Tuning a minibinder against a DUF2383 domain-containing protein

The starting design is a 70-residue minibinder whose two helices and connecting loop lie against a helical face of the target, a DUF2383 domain-containing protein.

Starting design: SSSEEERRRRLRRQLREVEEEMRRLEKRLLRLILKGSKKTPEEREEHRRLLAEYMAAEAERRFLQALLSQ

Target: METNREIISDLKGLVNIVNDGKEGYATASEATDSGELKTVFLKYAAQRADFADELKEHIAQHGGDSDNQEGGILGALHRTWIDIKQALNSKEDAAILSAIETGEKAAIEKYDKVLENYGSHLDHIVLLQRQRTGILEALKEIETYHLRLVR

A model of the two together, with the target as the first chain:
Amino acid sequence: METNREIISDLKGLVNIVNDGKEGYATASEATDSGELKTVFLKYAAQRADFADELKEHIAQHGGDSDNQEGGILGALHRTWIDIKQALNSKEDAAILSAIETGEKAAIEKYDKVLENYGSHLDHIVLLQRQRTGILEALKEIETYHLRLVR
Amino acid sequence: SSSEEERRRRLRRQLREVEEEMRRLEKRLLRLILKGSKKTPEEREEHRRLLAEYMAAEAERRFLQALLSQ
């Protein structure tokens, strides 16, 4: 069984992941010239900001330190955010969408890892499964737009 | 022909106005989205309202562009 400290540490890791996604989607929204894609990216940037707030509140409710406000800066630079920033130089929507897909798949894997470890704590499971479902739905929508571009 | 030109000029003006509104909405949205601190209940509601307004404006922009393509 994982200790409360280990659970909180893993949840802080998820805060970093969703903050990376928030910043990635916000960057993507500024990079694309497609009004339709910009709208989708803004929607999912907003979703990730909400997810981060929910996770921080959950951590605080379980005795965790809420100083993870820095969590997405130094200790949470993610390969996905770097890839999205590189795609901005090309201004190619297909490259932006591909980078987002990579990041979303990595986020889902991280959620699955945490969920695997804490199956006996209902509060964690309900929150994380709902957020994971939202990320999966975002990934499917992004994949749909990507397929439209490459066909 | 001059009636068609007047119609297209009106549609282009409407498109510019919608695009200007979308830029203002985007700026406000990104400020709330990228806020480092937790949003208040009022800020969360404003965030959702602005997103809904932006999505509606995008649909209108696409409609106007479709009319101009005819």

Binder L30, I33 and Y54 cover a largely nonpolar patch around target A26, L42 and A46, with salt bridges at its edges. All structures and outcomes here are computed rather than measured, so they may be mistaken. Each round mutates the working design, the best so far, which changes only when a mutation is kept.

Problem: Binder E26, in helix 1, forms a salt bridge with target K38. What does E to H at position 26 do?

Solution: It is predicted to be very damaging. Histidine turns to target S29, E30 and L42, and the distant bridge from binder K39 to target D53 also disappears. Losing both charge pairs may be the cost.

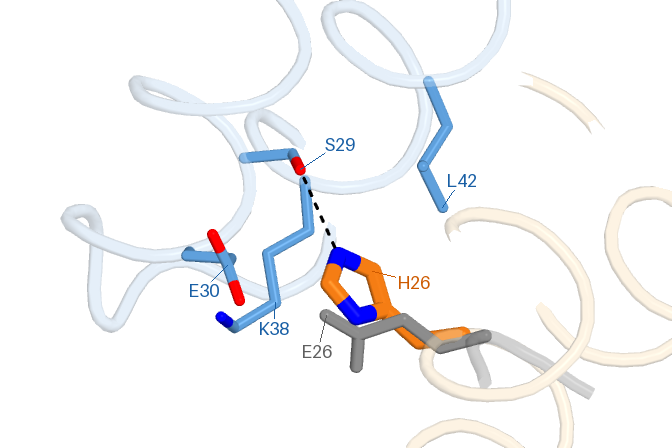
E to H at position 26, with the old side chain gray, the new one orange, and target S29, E30, K38 and L42 blue. The close-ups each come from a single predicted structure, whose polar contacts are dashed; the text follows the consensus of the predictions, so the two can differ.

Problem: The binder's own K38, in the loop, touches target D53 and pairs with target E57. How does K to L at position 38 fare?

Solution: It underperforms badly in silico, with no reliable binding arrangement. This acidic edge probably favors a positive charge.

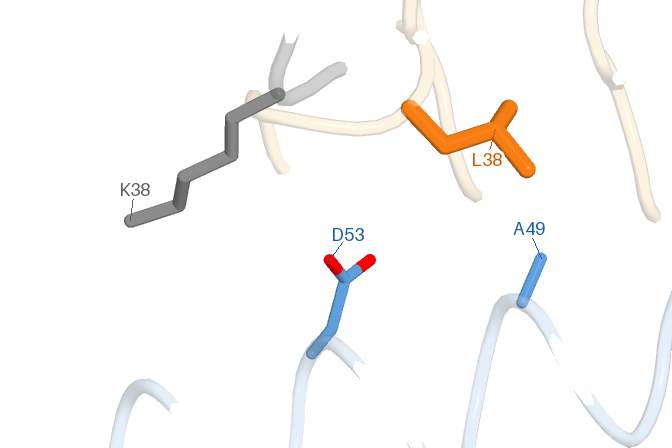
K to L at position 38 near target A49 and D53, with the old binder overlaid on the new pose.

Problem: In helix 2, binder L51 rests on target K43, while E58 touches target G35 and hydrogen-bonds to the backbone of target E36. What follows from L to Q at position 51 with E to Q at position 58?

Solution: The pair is far inferior by the score and cannot be placed with confidence. Lost nonpolar packing may matter, but either mutation could be responsible.

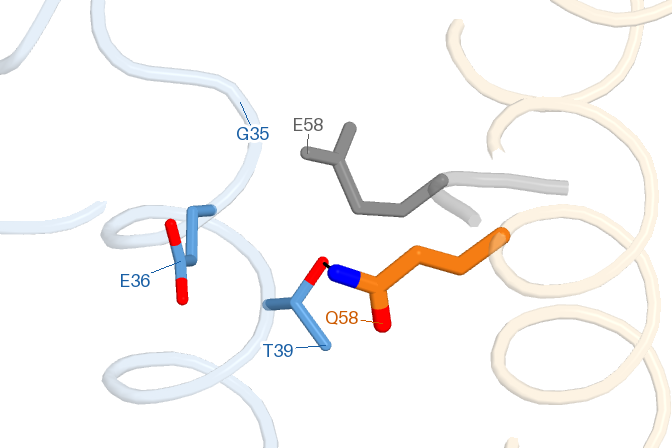
E to Q at position 58, with target G35, E36 and T39.

Problem: Binder M55 only grazes target T39. What comes of M to T at position 55?

Solution: It is predicted to be very harmful, leaving the docking uncertain. So faint a contact does not explain this, though threonine's branched side chain may strain the helix.

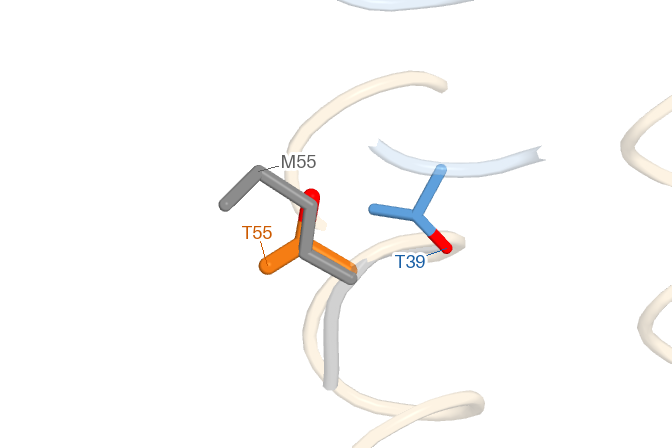
M to T at position 55, beside target T39.

Problem: Binder Y54 lies across target K38, T39 and L42, and E58 meets target G35 and E36. What about Y to S at position 54 with E to Y at position 58?

Solution: Together they are predicted to destabilize the complex greatly. No dependable pose emerges, perhaps because a tyrosine one turn away cannot replace the original ring's packing.

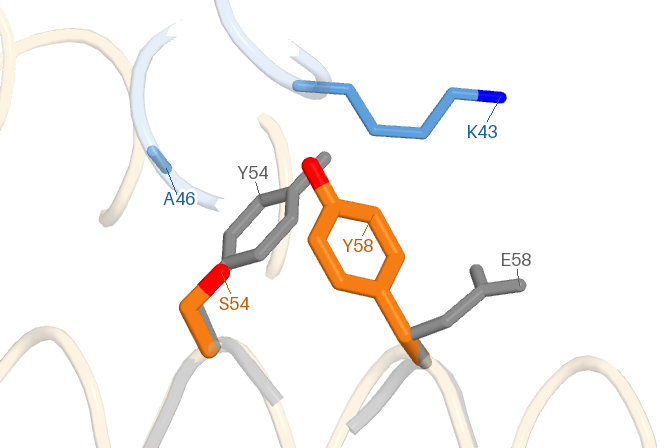
Y to S at position 54 and E to Y at position 58 near target K43 and A46, with the old binder overlaid on the new pose.

Problem: Binder E26 pairs with target K38, and I33 nestles against target K22, A45 and A46. How do E to F at position 26 and I to K at position 33 perform?

Solution: They underperform severely in silico, and the binder's placement is unclear. Removing a salt bridge and putting charge against alanines could both contribute.

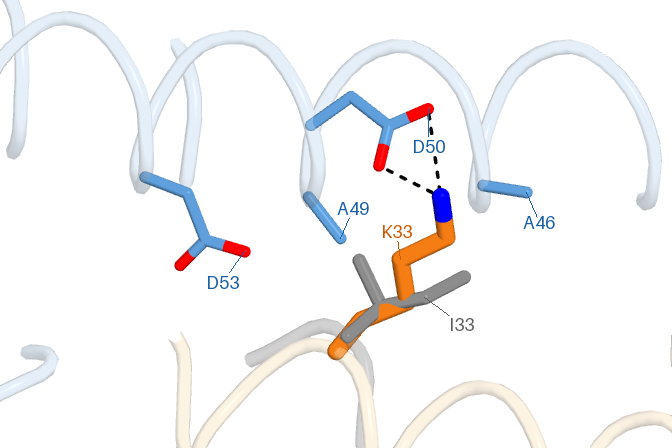
I to K at position 33 near target A46, A49, D50 and D53, with the old binder overlaid on the new pose.

Problem: Binder M55 brushes target T39, and E58 sits at target G35 and E36. What happens with M to K at position 55 and E to H at position 58?

Solution: This is predicted to be highly damaging, with no convincing fit. The lysine might be repelled by target K43, though its effect is not isolated.

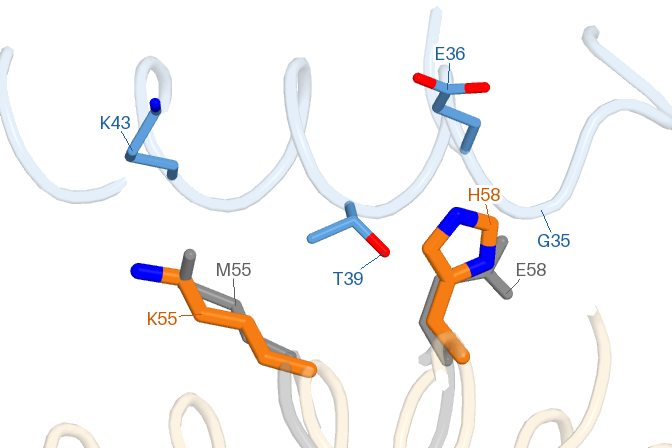
M to K at position 55 and E to H at position 58, with target G35, E36, T39 and K43.

Problem: Binder E26 bridges to target K38, while R48 just reaches target D50. What do E to A at position 26 and R to N at position 48 bring?

Solution: The result is inferior by the score. Alanine skims target L42, and asparagine has no lasting partner. Binder S37 gains a hydrogen bond to target K56, apparently too little to offset lost bridges to target K38 and D53 and lost packing on target K43.

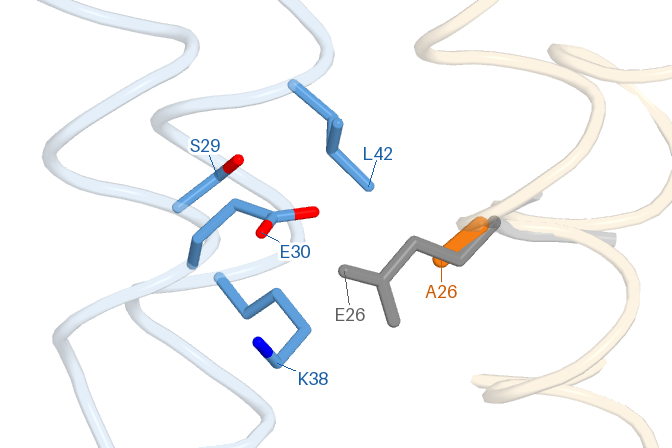
E to A at position 26, with target S29, E30, K38 and L42.

Problem: Binder E21 makes no regular target contact, and E58 bonds to the backbone of target E36. How about E to R at position 21 with E to N at position 58?

Solution: The pair is predicted to be advantageous, and both are kept. R21 stays off the interface, while N58 packs against target T39 and hydrogen-bonds to it. A short neutral amide may suit the spot beside acidic target E36, but the change in overall charge could also help.

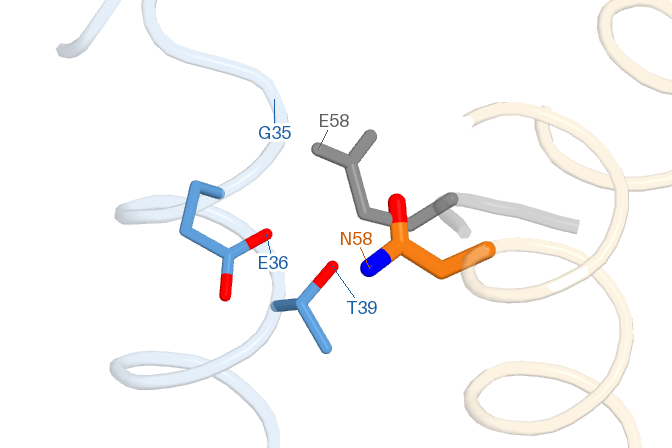
E to N at position 58, with target G35, E36 and T39.

Problem: Binder K39 forms a salt bridge with target D53. Does K to R at position 39 matter?

Solution: It outperforms the working design in silico and is carried forward. The bridge remains, binder R44 now touches target D53, and binder R48 pairs with target D50, although binder M55 leaves target K43. Arginine's broader charged group probably suits this acidic patch.

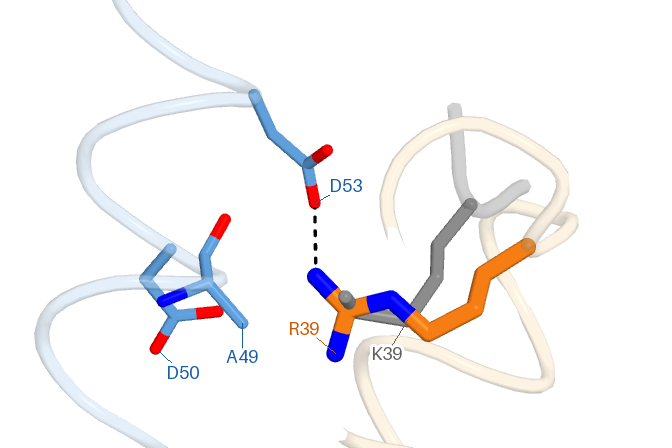
K to R at position 39, with target A49, D50 and D53.

Problem: Binder I33 sits on target K22, A45 and A46, and R62 pairs with target E36. What results from I to Y at position 33 with R to H at position 62?

Solution: The design is far inferior by the score and lacks a trustworthy pose. Tyrosine may crowd the alanines, and mostly neutral histidine is a poor salt-bridge partner.

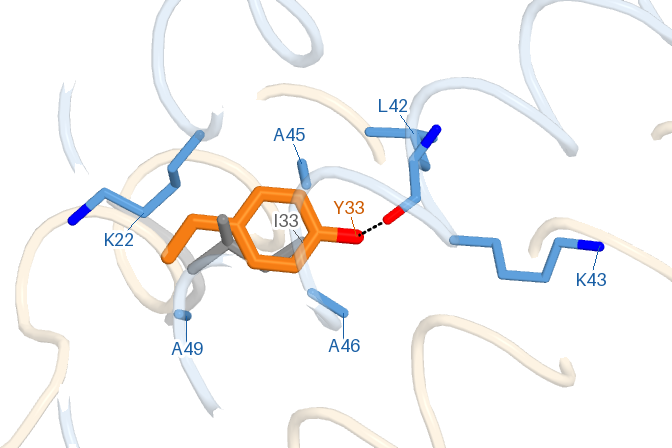
I to Y at position 33, with target K22, L42, A45 and A46.

Problem: Binder L30 covers target A26, E30 and L42, next to binder I33 on the target's alanines. What do L to G at position 30 and I to V at position 33 do?

Solution: They are predicted to destabilize the complex severely, leaving its geometry unresolved. Both remove nonpolar surface, and glycine may also loosen the helix.

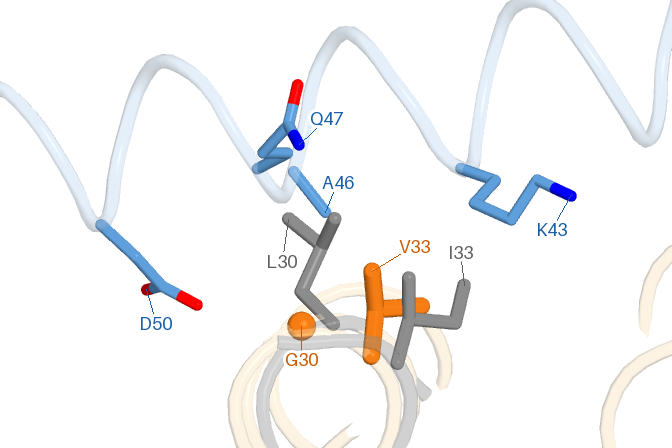
L to G at position 30 and I to V at position 33 near target K43, A46, Q47 and D50, with the old binder overlaid on the new pose.

Problem: Binder L51 leans on target K43, and N58 bonds to target T39. How does L to F at position 51 with N to S at position 58 compare?

Solution: It underperforms in silico. Phenylalanine reaches target K43 and A46, but binder H47 loses the latter, and serine hardly meets target T39. Binder Y54 and R61 bond to that threonine instead, apparently without making up for the losses.

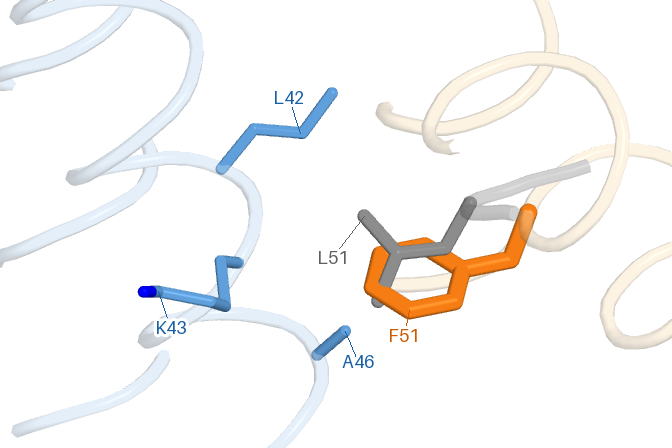
L to F at position 51, with target L42, K43 and A46.

Problem: Binder L30 contacts target A26, E30 and L42, and R48 now bridges to target D50. What follows from L to F at position 30 with R to N at position 48?

Solution: The combination is predicted to be very harmful. The ring misses target L42, and asparagine only brushes target D50. Despite some new helix 2 contacts, binder E26 loses its bridge and N58 its hydrogen bond, suggesting a shifted interface.

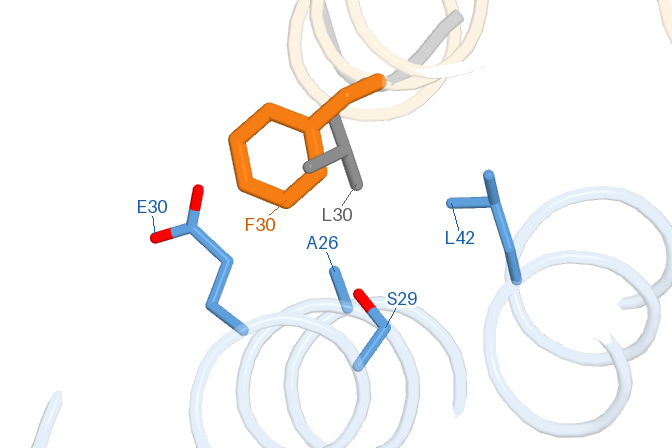
L to F at position 30, with target A26, S29, E30 and L42.

Problem: Binder N58 touches and hydrogen-bonds to target T39. What about N to K at position 58?

Solution: By the score it is far inferior, and no clear docking emerges. Lysine may be too long for this spot, even with acidic target E36 nearby.

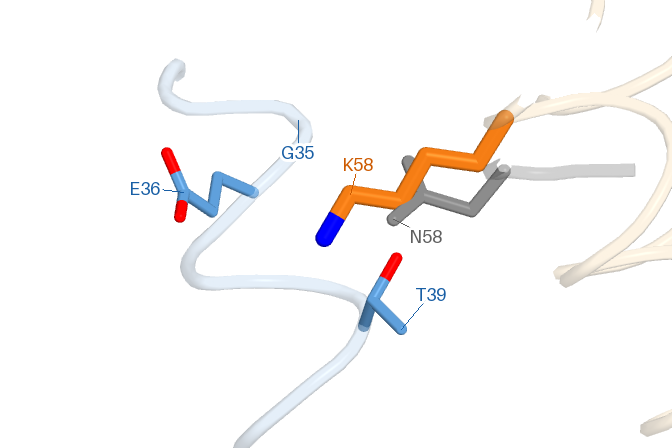
N to K at position 58, with target G35, E36 and T39.

Problem: Binder E26 now touches target L42 while pairing with target K38. What does E to H at position 26 do in this working design?

Solution: It is predicted to be tolerated, with essentially no change, and is not kept. Histidine hydrogen-bonds to target S29 and lies against target E30, K38 and L42. The mutations kept since the first round may make the salt bridge dispensable.

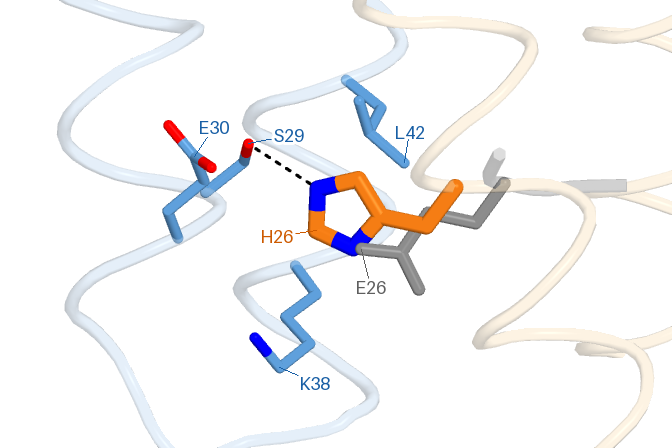
E to H at position 26, with target S29, E30, K38 and L42.

Problem: Binder R7 has no consistent target contact, and L34 rests on target E23 and A26. How do R to E at position 7 and L to A at position 34 fare?

Solution: They are predicted to be helpful, and both are kept. Alanine only grazes target K22, but the backbone of binder I33 now hydrogen-bonds to that lysine, and binder M55 regains target K43. Some contacts with target A46 and D50 are lost. A smaller side chain may let helix 1 settle differently, though neither mutation is tested alone.

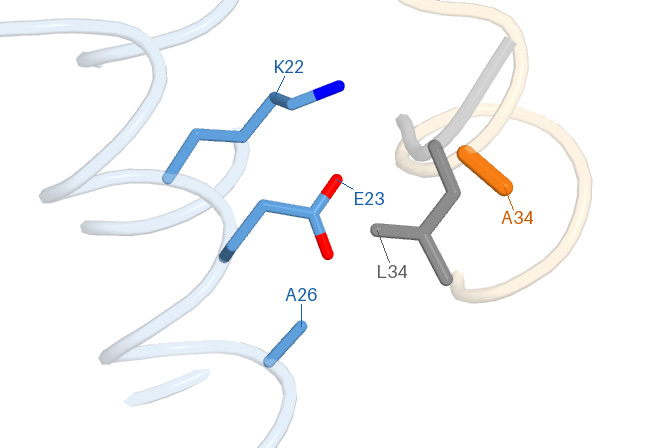
L to A at position 34, with target K22, E23 and A26.

The best design carries E7, R21, A34, R39 and N58. It is far superior to the start by the score, and its interface is modelled with confidence.

Final design: SSSEEEERRRLRRQLREVEERMRRLEKRLLRLIAKGSKRTPEEREEHRRLLAEYMAANAERRFLQALLSQ

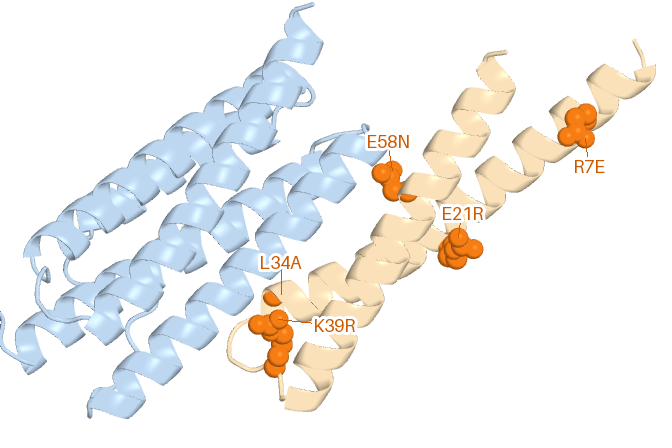
The final complex, with the target pale blue, the binder pale orange and the changed side chains as orange spheres.

The predictions favor a nonpolar center, with binder L30 on target A26 and L42, I33 on target K22 and A45, L51 and M55 on target K43, and Y54 on target T39 and L42. Every variant that shrinks, enlarges or adds polarity to these residues fares worse, although only position 55 is changed alone. Binder position 34 can be small.

Around that center, they favor positive binder residues facing the target's acids: lysine at position 38, R39 and R44 toward the patch at target D50 and D53, and R61 and R62 toward target E36. Glutamate is the safer choice at binder position 26, though its importance depends on the rest of the design. At binder position 58 they favor a compact, neutral asparagine, which ends up touching target T39 and hydrogen-bonding to target E36. The clearest things they suggest avoiding in the binder are lysine at position 58, threonine at position 55 and leucine at position 38.